A binder to the DUF1330 domain-containing protein from Hyphomicrobiales faces a chemically mixed site. Aromatic and aliphatic side chains lie among charged and polar ones, spread over helix, strand and loop, so a partner must cover nonpolar surface while accommodating groups that give up water reluctantly.

The target has the sequence: MPKAYWVVTYRSVTNPAAWEAYAKLAKPAIAEAGGRFLALTQPAKVYESGMNQRVVLVEFDNLEKAIACHDTPGYAAALKALGTGNVERDLRIVEGAA

The starting design, a helical minibinder of 85 residues, is: GRPITEADVERYVDDFLRLVEDPGSTEDDKEEAVRAAADRMREQGAAEDLAMLVEQFYFLNDSPEGLRAVAREMRRLLEELARRR

A model of the two together, with the target as the first chain:
Amino acid sequence: MPKAYWVVTYRSVTNPAAWEAYAKLAKPAIAEAGGRFLALTQPAKVYESGMNQRVVLVEFDNLEKAIACHDTPGYAAALKALGTGNVERDLRIVEGAA
Amino acid sequence: GRPITEADVERYVDDFLRLVEDPGSTEDDKEEAVRAAADRMREQGAAEDLAMLVEQFYFLNDSPEGLRAVAREMRRLLEELARRR
Repeated sequence: MPKAYWVVTYRSVTNPAAWEAYAKLAKPAIAEAGGRFLALTQPAKVYESGMNQRVVLVEFDNLEKAIACHDTPGYAAALKALGTGNVERDLRIVEGAA
Repeated sequence: GRPITEADVERYVDDFLRLVEDPGSTEDDKEEAVRAAADRMREQGAAEDLAMLVEQFYFLNDSPEGLRAVAREMRRLLEELARRR
């Protein structure tokens, strides 16, 4: 089965404390669901509409696990800690070629 | 704080990599080394770089590949500060 990925790009983090609270819950929830963090970093270079904000890449064994991770109670608790209006981001789940 | 030198960069990076390669080192040992580098960055006015490096360690310390990525970022950030002398 092909690997699958969370591709998370941030546009802004206006409340860093809220993001930190989210992160403390999100990491164990994602790990429990079988996610492996491949990257968490500012971009090395930014082109076109890209933004100089953190990018997070998470790998899963397959698409079903990647999708299921988002819907776990552990991740829901992380989203509650994040709240609304504290960050702007895209979270996209994609299947890799392999 | 005193200006960071190229020798300082090598010392911080080598200290961290030595712990990564040591099967007897703990996560706390590695975190301490990351925070020492981050504190040095804060002394040079790089508070945002401090937060990002520590966050990266928190998320990536579970694998040898992740720990090496932290070492590469540590070197990159410290080298940038050393070039500002």

Every structure and every effect on binding described here is a computed prediction rather than a measurement.

At the start, the binder meets the target mainly through helix 3. Its Met52 lies against the target's Thr41, Gln42 and Arg54, and its Glu55 touches Trp19 and forms a salt bridge with Arg54. Binder Gln56 hydrogen bonds to the backbone of Leu40, while Phe59 sits among the target's Trp19, Ala23, Lys27, Phe37 and Leu40. Binder Leu60 also meets Phe37, and Tyr58 and the loop residue Asp62 engage Lys27. Each step alters the working design, meaning the best one so far, and is compared with it.

## Step 1: E32D and Y58F

Combining E32D in helix 2 with Y58F in helix 3 leaves the ranking about the same. Residue 32 has no lasting contact with the target in either form. Phe58 keeps the tyrosine's packing and backbone hydrogen bond with target Lys27 and adds contact with Lys24. A backbone bond needs no ring hydroxyl, which may explain the tolerance. Neither substitution is kept.

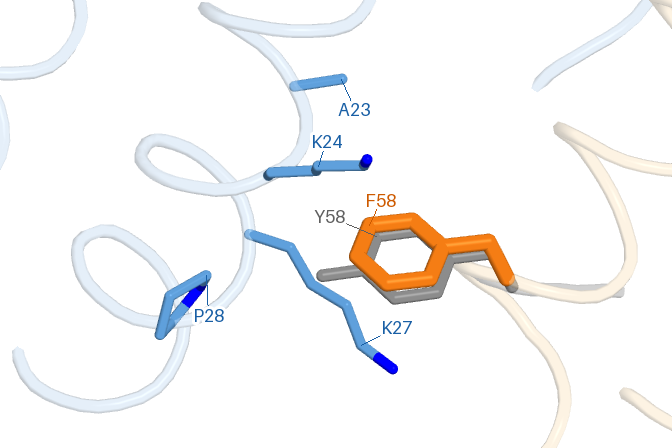
Y58F beside target Ala23, Lys24, Lys27 and Pro28, with the old side chain in gray, the new one in orange and target residues in blue. In every panel, a dashed line is a polar contact in that particular model; the discussion ignores those that don't recur across predictions.

## Step 2: L50A and A51Y

The helix 3 pair L50A and A51Y is favored by the calculation, and both enter the working design. Neither position previously held a stable contact, but Tyr51 now grazes the target's Pro16, Trp19, Glu20 and Arg54. Helix 4 also joins the interface, with Glu73 hydrogen bonding to target Thr41 and Arg76 resting on Ala44. Meanwhile, binder Glu55 loses its salt bridge and Phe59 its contact with Trp19. The gain may reflect a resettling over a broader surface, and cannot be assigned to either substitution alone.

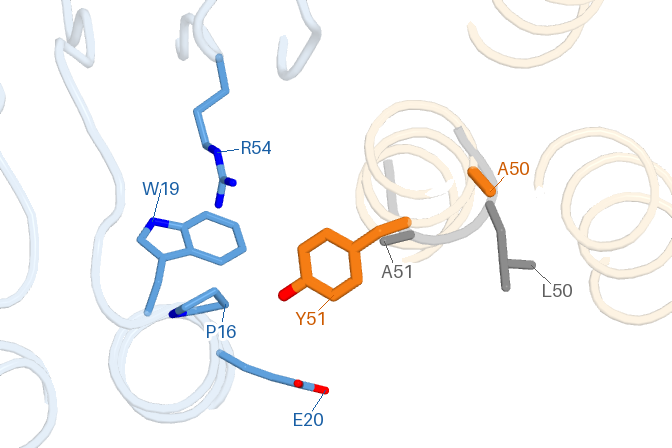
A51Y and L50A, with target Pro16, Trp19, Glu20 and Arg54.

## Step 3: E73Q

With E73Q in helix 4, the design ranks lower. The glutamate's hydrogen bond to target Thr41 gives way to glancing contact with Thr41 and Gln42. An amide is generally a weaker acceptor than a carboxylate, and losing the bond plausibly explains the decline in this setting. Glu73 stays.

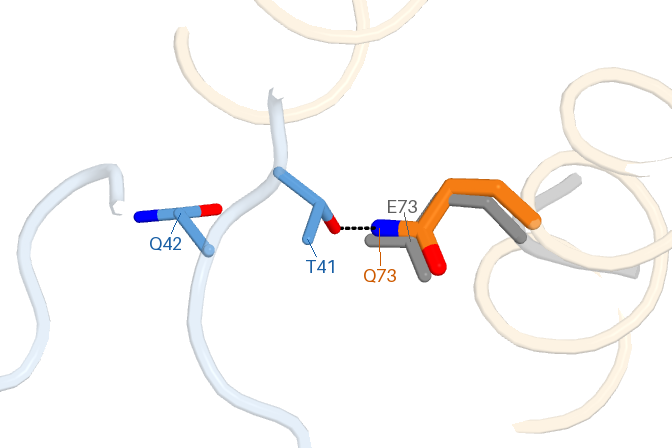
E73Q near target Thr41 and Gln42.

## Step 4: N61G

N61G, in the loop after helix 3, ranks higher and is carried forward. Asn61 only brushes target Lys27, and glycine makes no persistent contact, but elsewhere binder Tyr51 gains a hydrogen bond to target Glu20. Glycine permits backbone angles that other residues resist, so the loop may let helix 3 settle more comfortably.

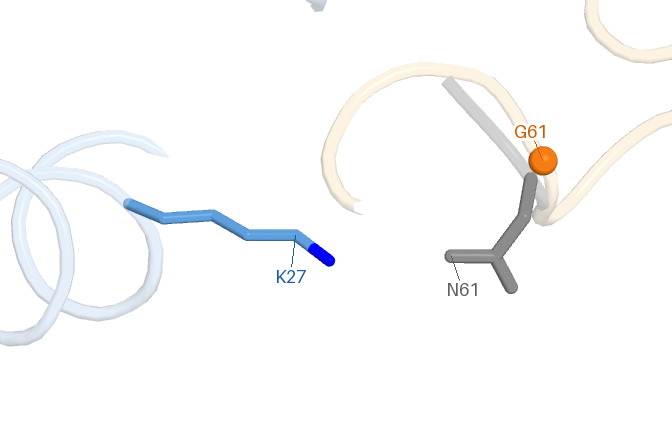
N61G and target Lys27.

## Step 5: E55M

The calculation favors E55M in helix 3, which joins the working design. Glu55, without its salt bridge since step 2, lies on target Trp19 close to the like charge of Glu20. Methionine preserves the Trp19 contact with a neutral, polarizable side chain well suited to an indole ring. Relief of charge repulsion is a likely source of the improvement.

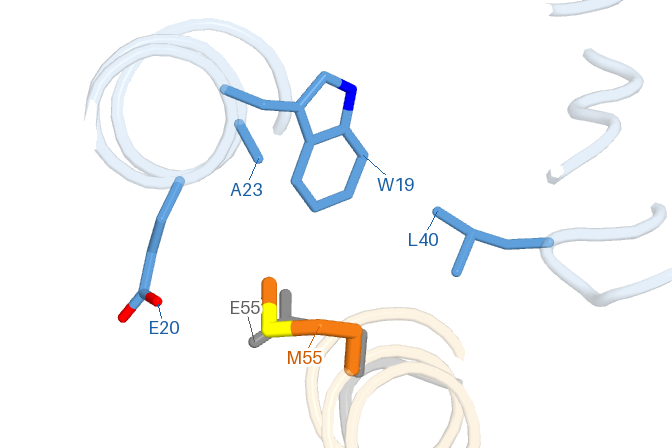
E55M among target Trp19, Glu20, Ala23 and Leu40.

## Step 6: Y51F and R76N

Together, Y51F in helix 3 and R76N in helix 4 are strongly disfavored. Phe51 still covers target Trp19 and Glu20 and also meets Arg54, but lacks the hydroxyl to hydrogen bond with Glu20. The shorter Asn76 gives up the arginine's contact with target Ala44. Either loss could matter, and this step cannot separate them. Both substitutions are dropped.

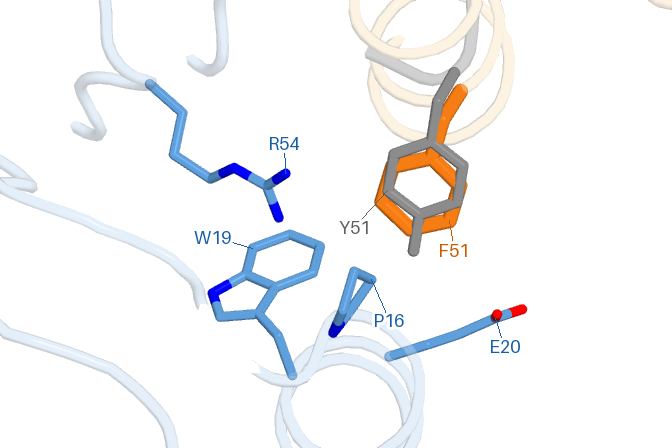
Y51F facing target Pro16, Trp19, Glu20 and Arg54.

## Step 7: Q56Y and F59M

A variant carrying Q56Y and F59M, both in helix 3, ranks far lower and is set aside. It cannot be placed reliably on the target, so its contacts are unknown. In the working design, Gln56 bonds to the backbone of target Leu40, and Phe59 nestles among Ala23, Lys27, Phe37 and Leu40. A bulky tyrosine may not fit where the amide does, and methionine may fill the ring's space poorly.

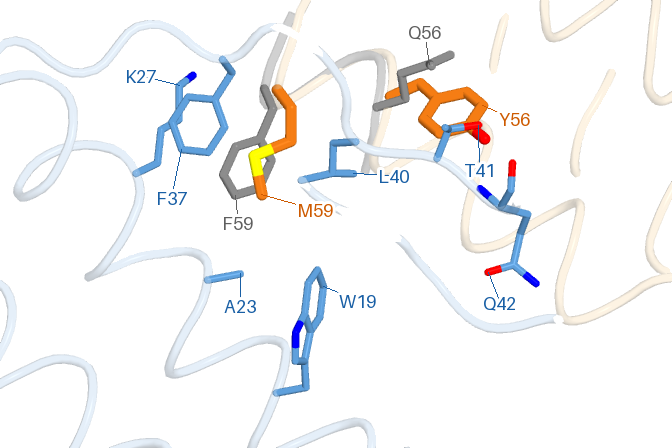
F59M and Q56Y, overlaid on the earlier design's pose, with target Trp19, Ala23, Lys27, Phe37, Leu40, Thr41 and Gln42.

## Step 8: Y51A and M55E

Introducing Y51A and M55E into helix 3 lowers the ranking sharply, and neither is retained. No dependable bound arrangement emerges. The pair removes the tyrosine that engages target Trp19 and Glu20, and returns an acid to the methionine's place on Trp19. Because the variant differs from the step 4 design only by Y51A, losing the tyrosine probably contributes. Context seems to matter too, since the starting design forms a modelled interface with Ala51 and Glu55.

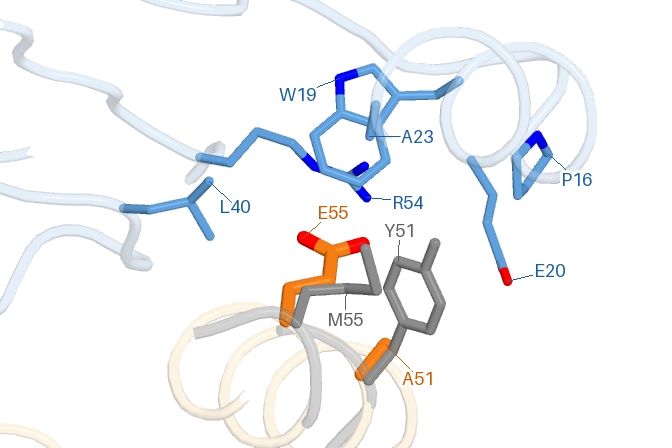
M55E and Y51A, superimposed on the earlier design's pose, with target Pro16, Trp19, Glu20, Ala23, Leu40 and Arg54.

## Step 9: E73Q

E73Q, now made in the presence of Gly61 and Met55, ranks about level with the working design and is not adopted. This time the glutamine maintains the hydrogen bond to target Thr41. Read alongside step 3, this suggests that the bond matters more than the charge. Binder Gln56 loses its bond to the Leu40 backbone without evident cost.

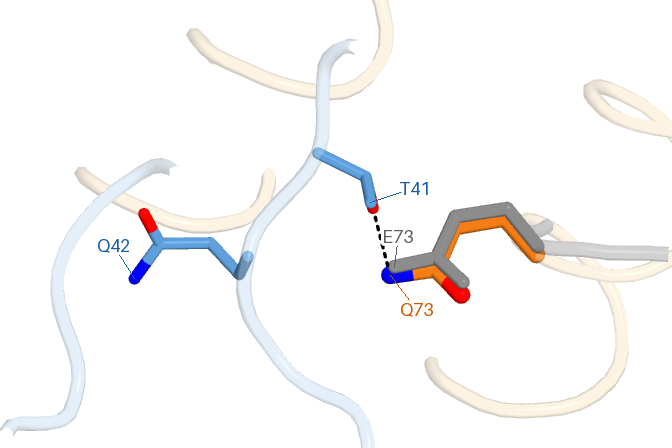
E73Q alongside target Thr41 and Gln42.

## Step 10: D15G

The calculation is largely indifferent to D15G in helix 1. Neither residue makes sustained contact with the target, consistent with a position outside the interface. The working design keeps Asp15.

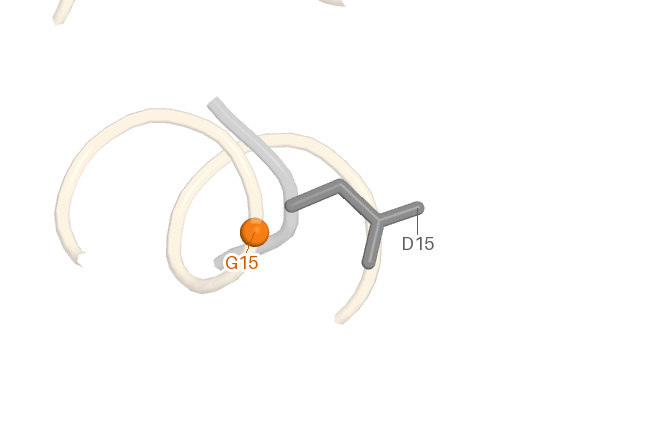
D15G, with no target residue near enough to be drawn.

## Step 11: L60I

L60I in helix 3 makes little difference to the ranking and is not taken up. Isoleucine lies against target Phe37 as leucine does, so either aliphatic shape appears adequate. The hydrogen bond from binder Gln56 to the Leu40 backbone again disappears with no clear penalty.

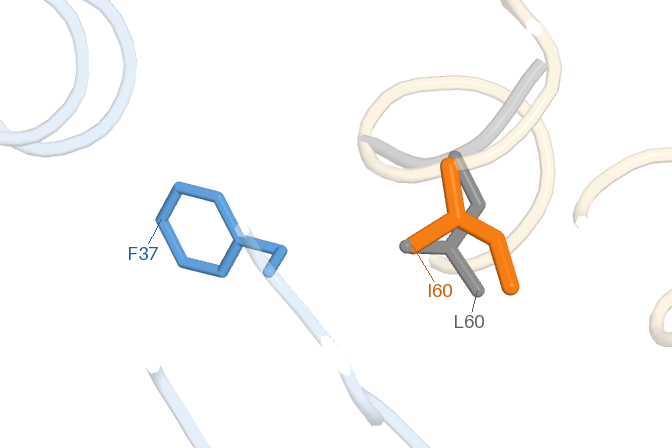
L60I against target Phe37.

## Step 12: E48K and Q56V

The helix 3 substitutions E48K and Q56V are heavily disfavored by the calculation and are discarded. The variant has no trustworthy placement, so any explanation rests on the old contacts. Glu48 forms a salt bridge with target Arg54, which lysine would be expected to repel. Valine lacks the reach and amide that Gln56 offers to Leu40, and its β-branching suits helices poorly. Either change, or both, could be responsible.

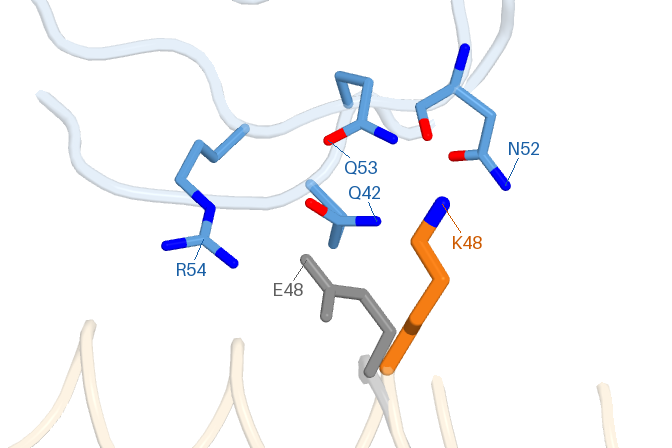
E48K, laid onto the earlier design's pose, near target Gln42, Asn52, Gln53 and Arg54.

## Step 13: D49H and Q56L

With D49H and Q56L in helix 3, the design falls far below the working design, which stands. Its position on the target is again uncertain. Asp49 only skims target Gln42, whereas Gln56 supplies a polar partner to the Leu40 backbone that leucine cannot. All three variants replacing Gln56 fare very badly, though each carries a second substitution. Since steps 9 and 11 lose its hydrogen bond harmlessly, any need for glutamine may also involve shape or polarity.

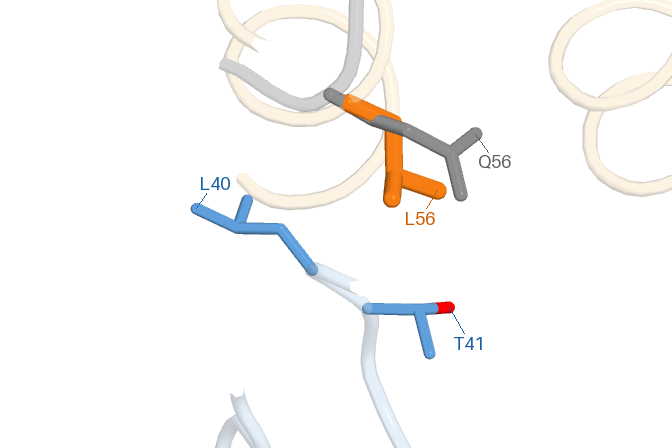
Q56L, placed in the earlier design's pose, beside target Leu40 and Thr41.

## Step 14: S63T

S63T, in the loop between helices 3 and 4, leaves the ranking essentially unchanged. Neither side chain holds a contact with the target, so the extra methyl group presumably has little to act on. Ser63 remains.

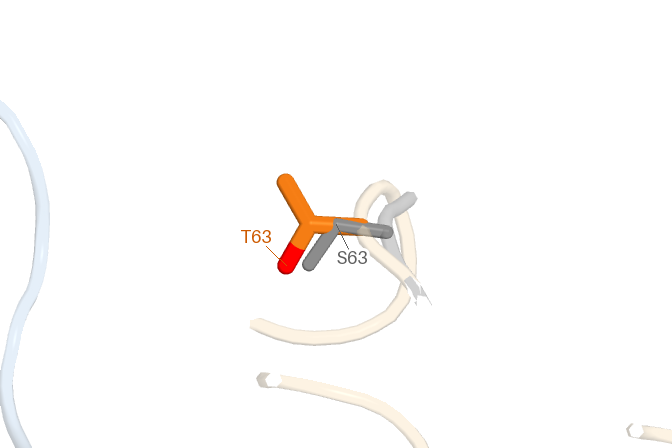
S63T, with no target residue within drawing distance.

## Step 15: R76I

On its own, R76I in helix 4 ranks much lower and is rejected. Arginine reaches target Ala44, while isoleucine, like asparagine in step 6, finds no stable contact. A long side chain appears necessary to span this gap, although charge may also contribute. The loss of Arg76 could therefore account for much of step 6, leaving the cost of Y51F unresolved.

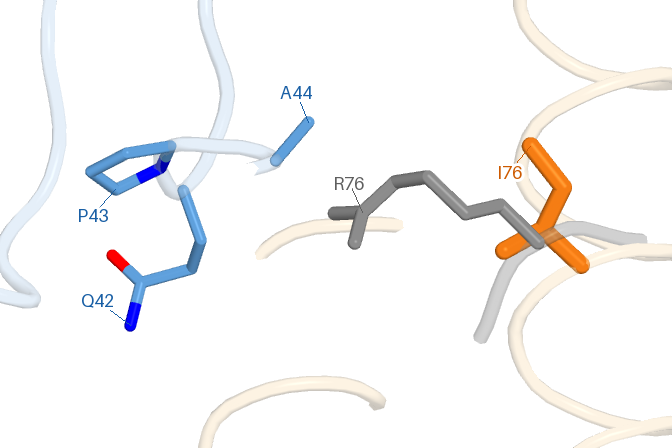
R76I opposite target Gln42, Pro43 and Ala44.

## Step 16: D49N and E73G

The calculation strongly disfavors D49N in helix 3 combined with E73G in helix 4, and neither is kept. Asn49 brushes target Gln42 just as aspartate does. Gly73, however, loses the hydrogen bond to Thr41, and the bond between binder Tyr51 and target Glu20 also vanishes. E73G, which may additionally loosen its helix, is the likelier cause, although it is not tested alone.

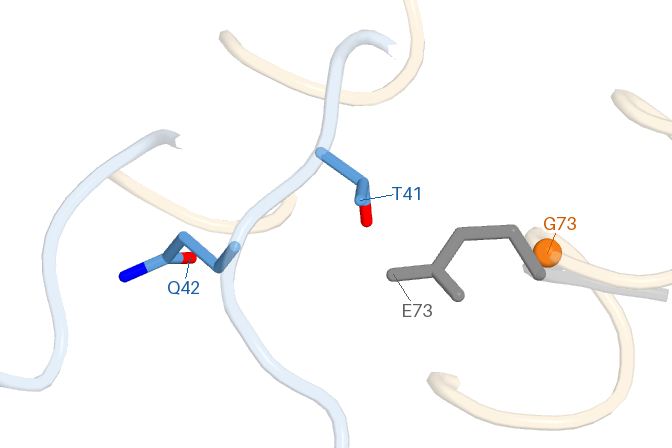
E73G next to target Thr41 and Gln42.

## The resulting design

The best design overall is the one reached in step 5, carrying L50A, A51Y, E55M and N61G. It ranks far higher than the start, and its interface is predicted with confidence.

Its sequence is: GRPITEADVERYVDDFLRLVEDPGSTEDDKEEAVRAAADRMREQGAAEDAYMLVMQFYFLGDSPEGLRAVAREMRRLLEELARRR

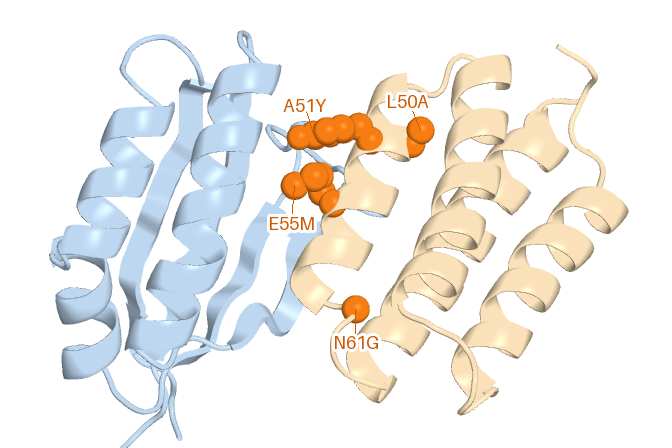
The whole final complex, with the target in pale blue, the binder in pale orange and the side chains that differ from the start as orange spheres.

The predictions favor a binder whose helix 3 lays nonpolar side chains across the site: Met52 on the target's Leu40, Thr41, Gln42 and Arg54, a neutral Met55 on Trp19, and Phe59 among Ala23, Lys27, Phe37 and Leu40. Tyrosine at binder position 51 offers both a ring for Trp19 and a hydroxyl for Glu20. Position 58 accepts tyrosine or phenylalanine against target Lys27, position 60 accepts leucine or isoleucine against Phe37, and glycine is preferred to asparagine at loop position 61.

Around this core, the favored design places polar residues with sufficient reach: Glu48 for target Arg54, Gln56 by the Leu40 backbone, a hydrogen-bonding side chain at 73 for Thr41, and Arg76 for Ala44. Single substitutions support the preferences at 55, 61, 73 and 76, whereas those at 48, 51, 56 and 59 rest on paired changes, and Met52 is untested. The predictions argue against an acid at 55 near target Glu20, against shortening residue 76 or losing the bond to Thr41, and, more tentatively, against reversing the charge at 48 or replacing Tyr51, Gln56 or Phe59.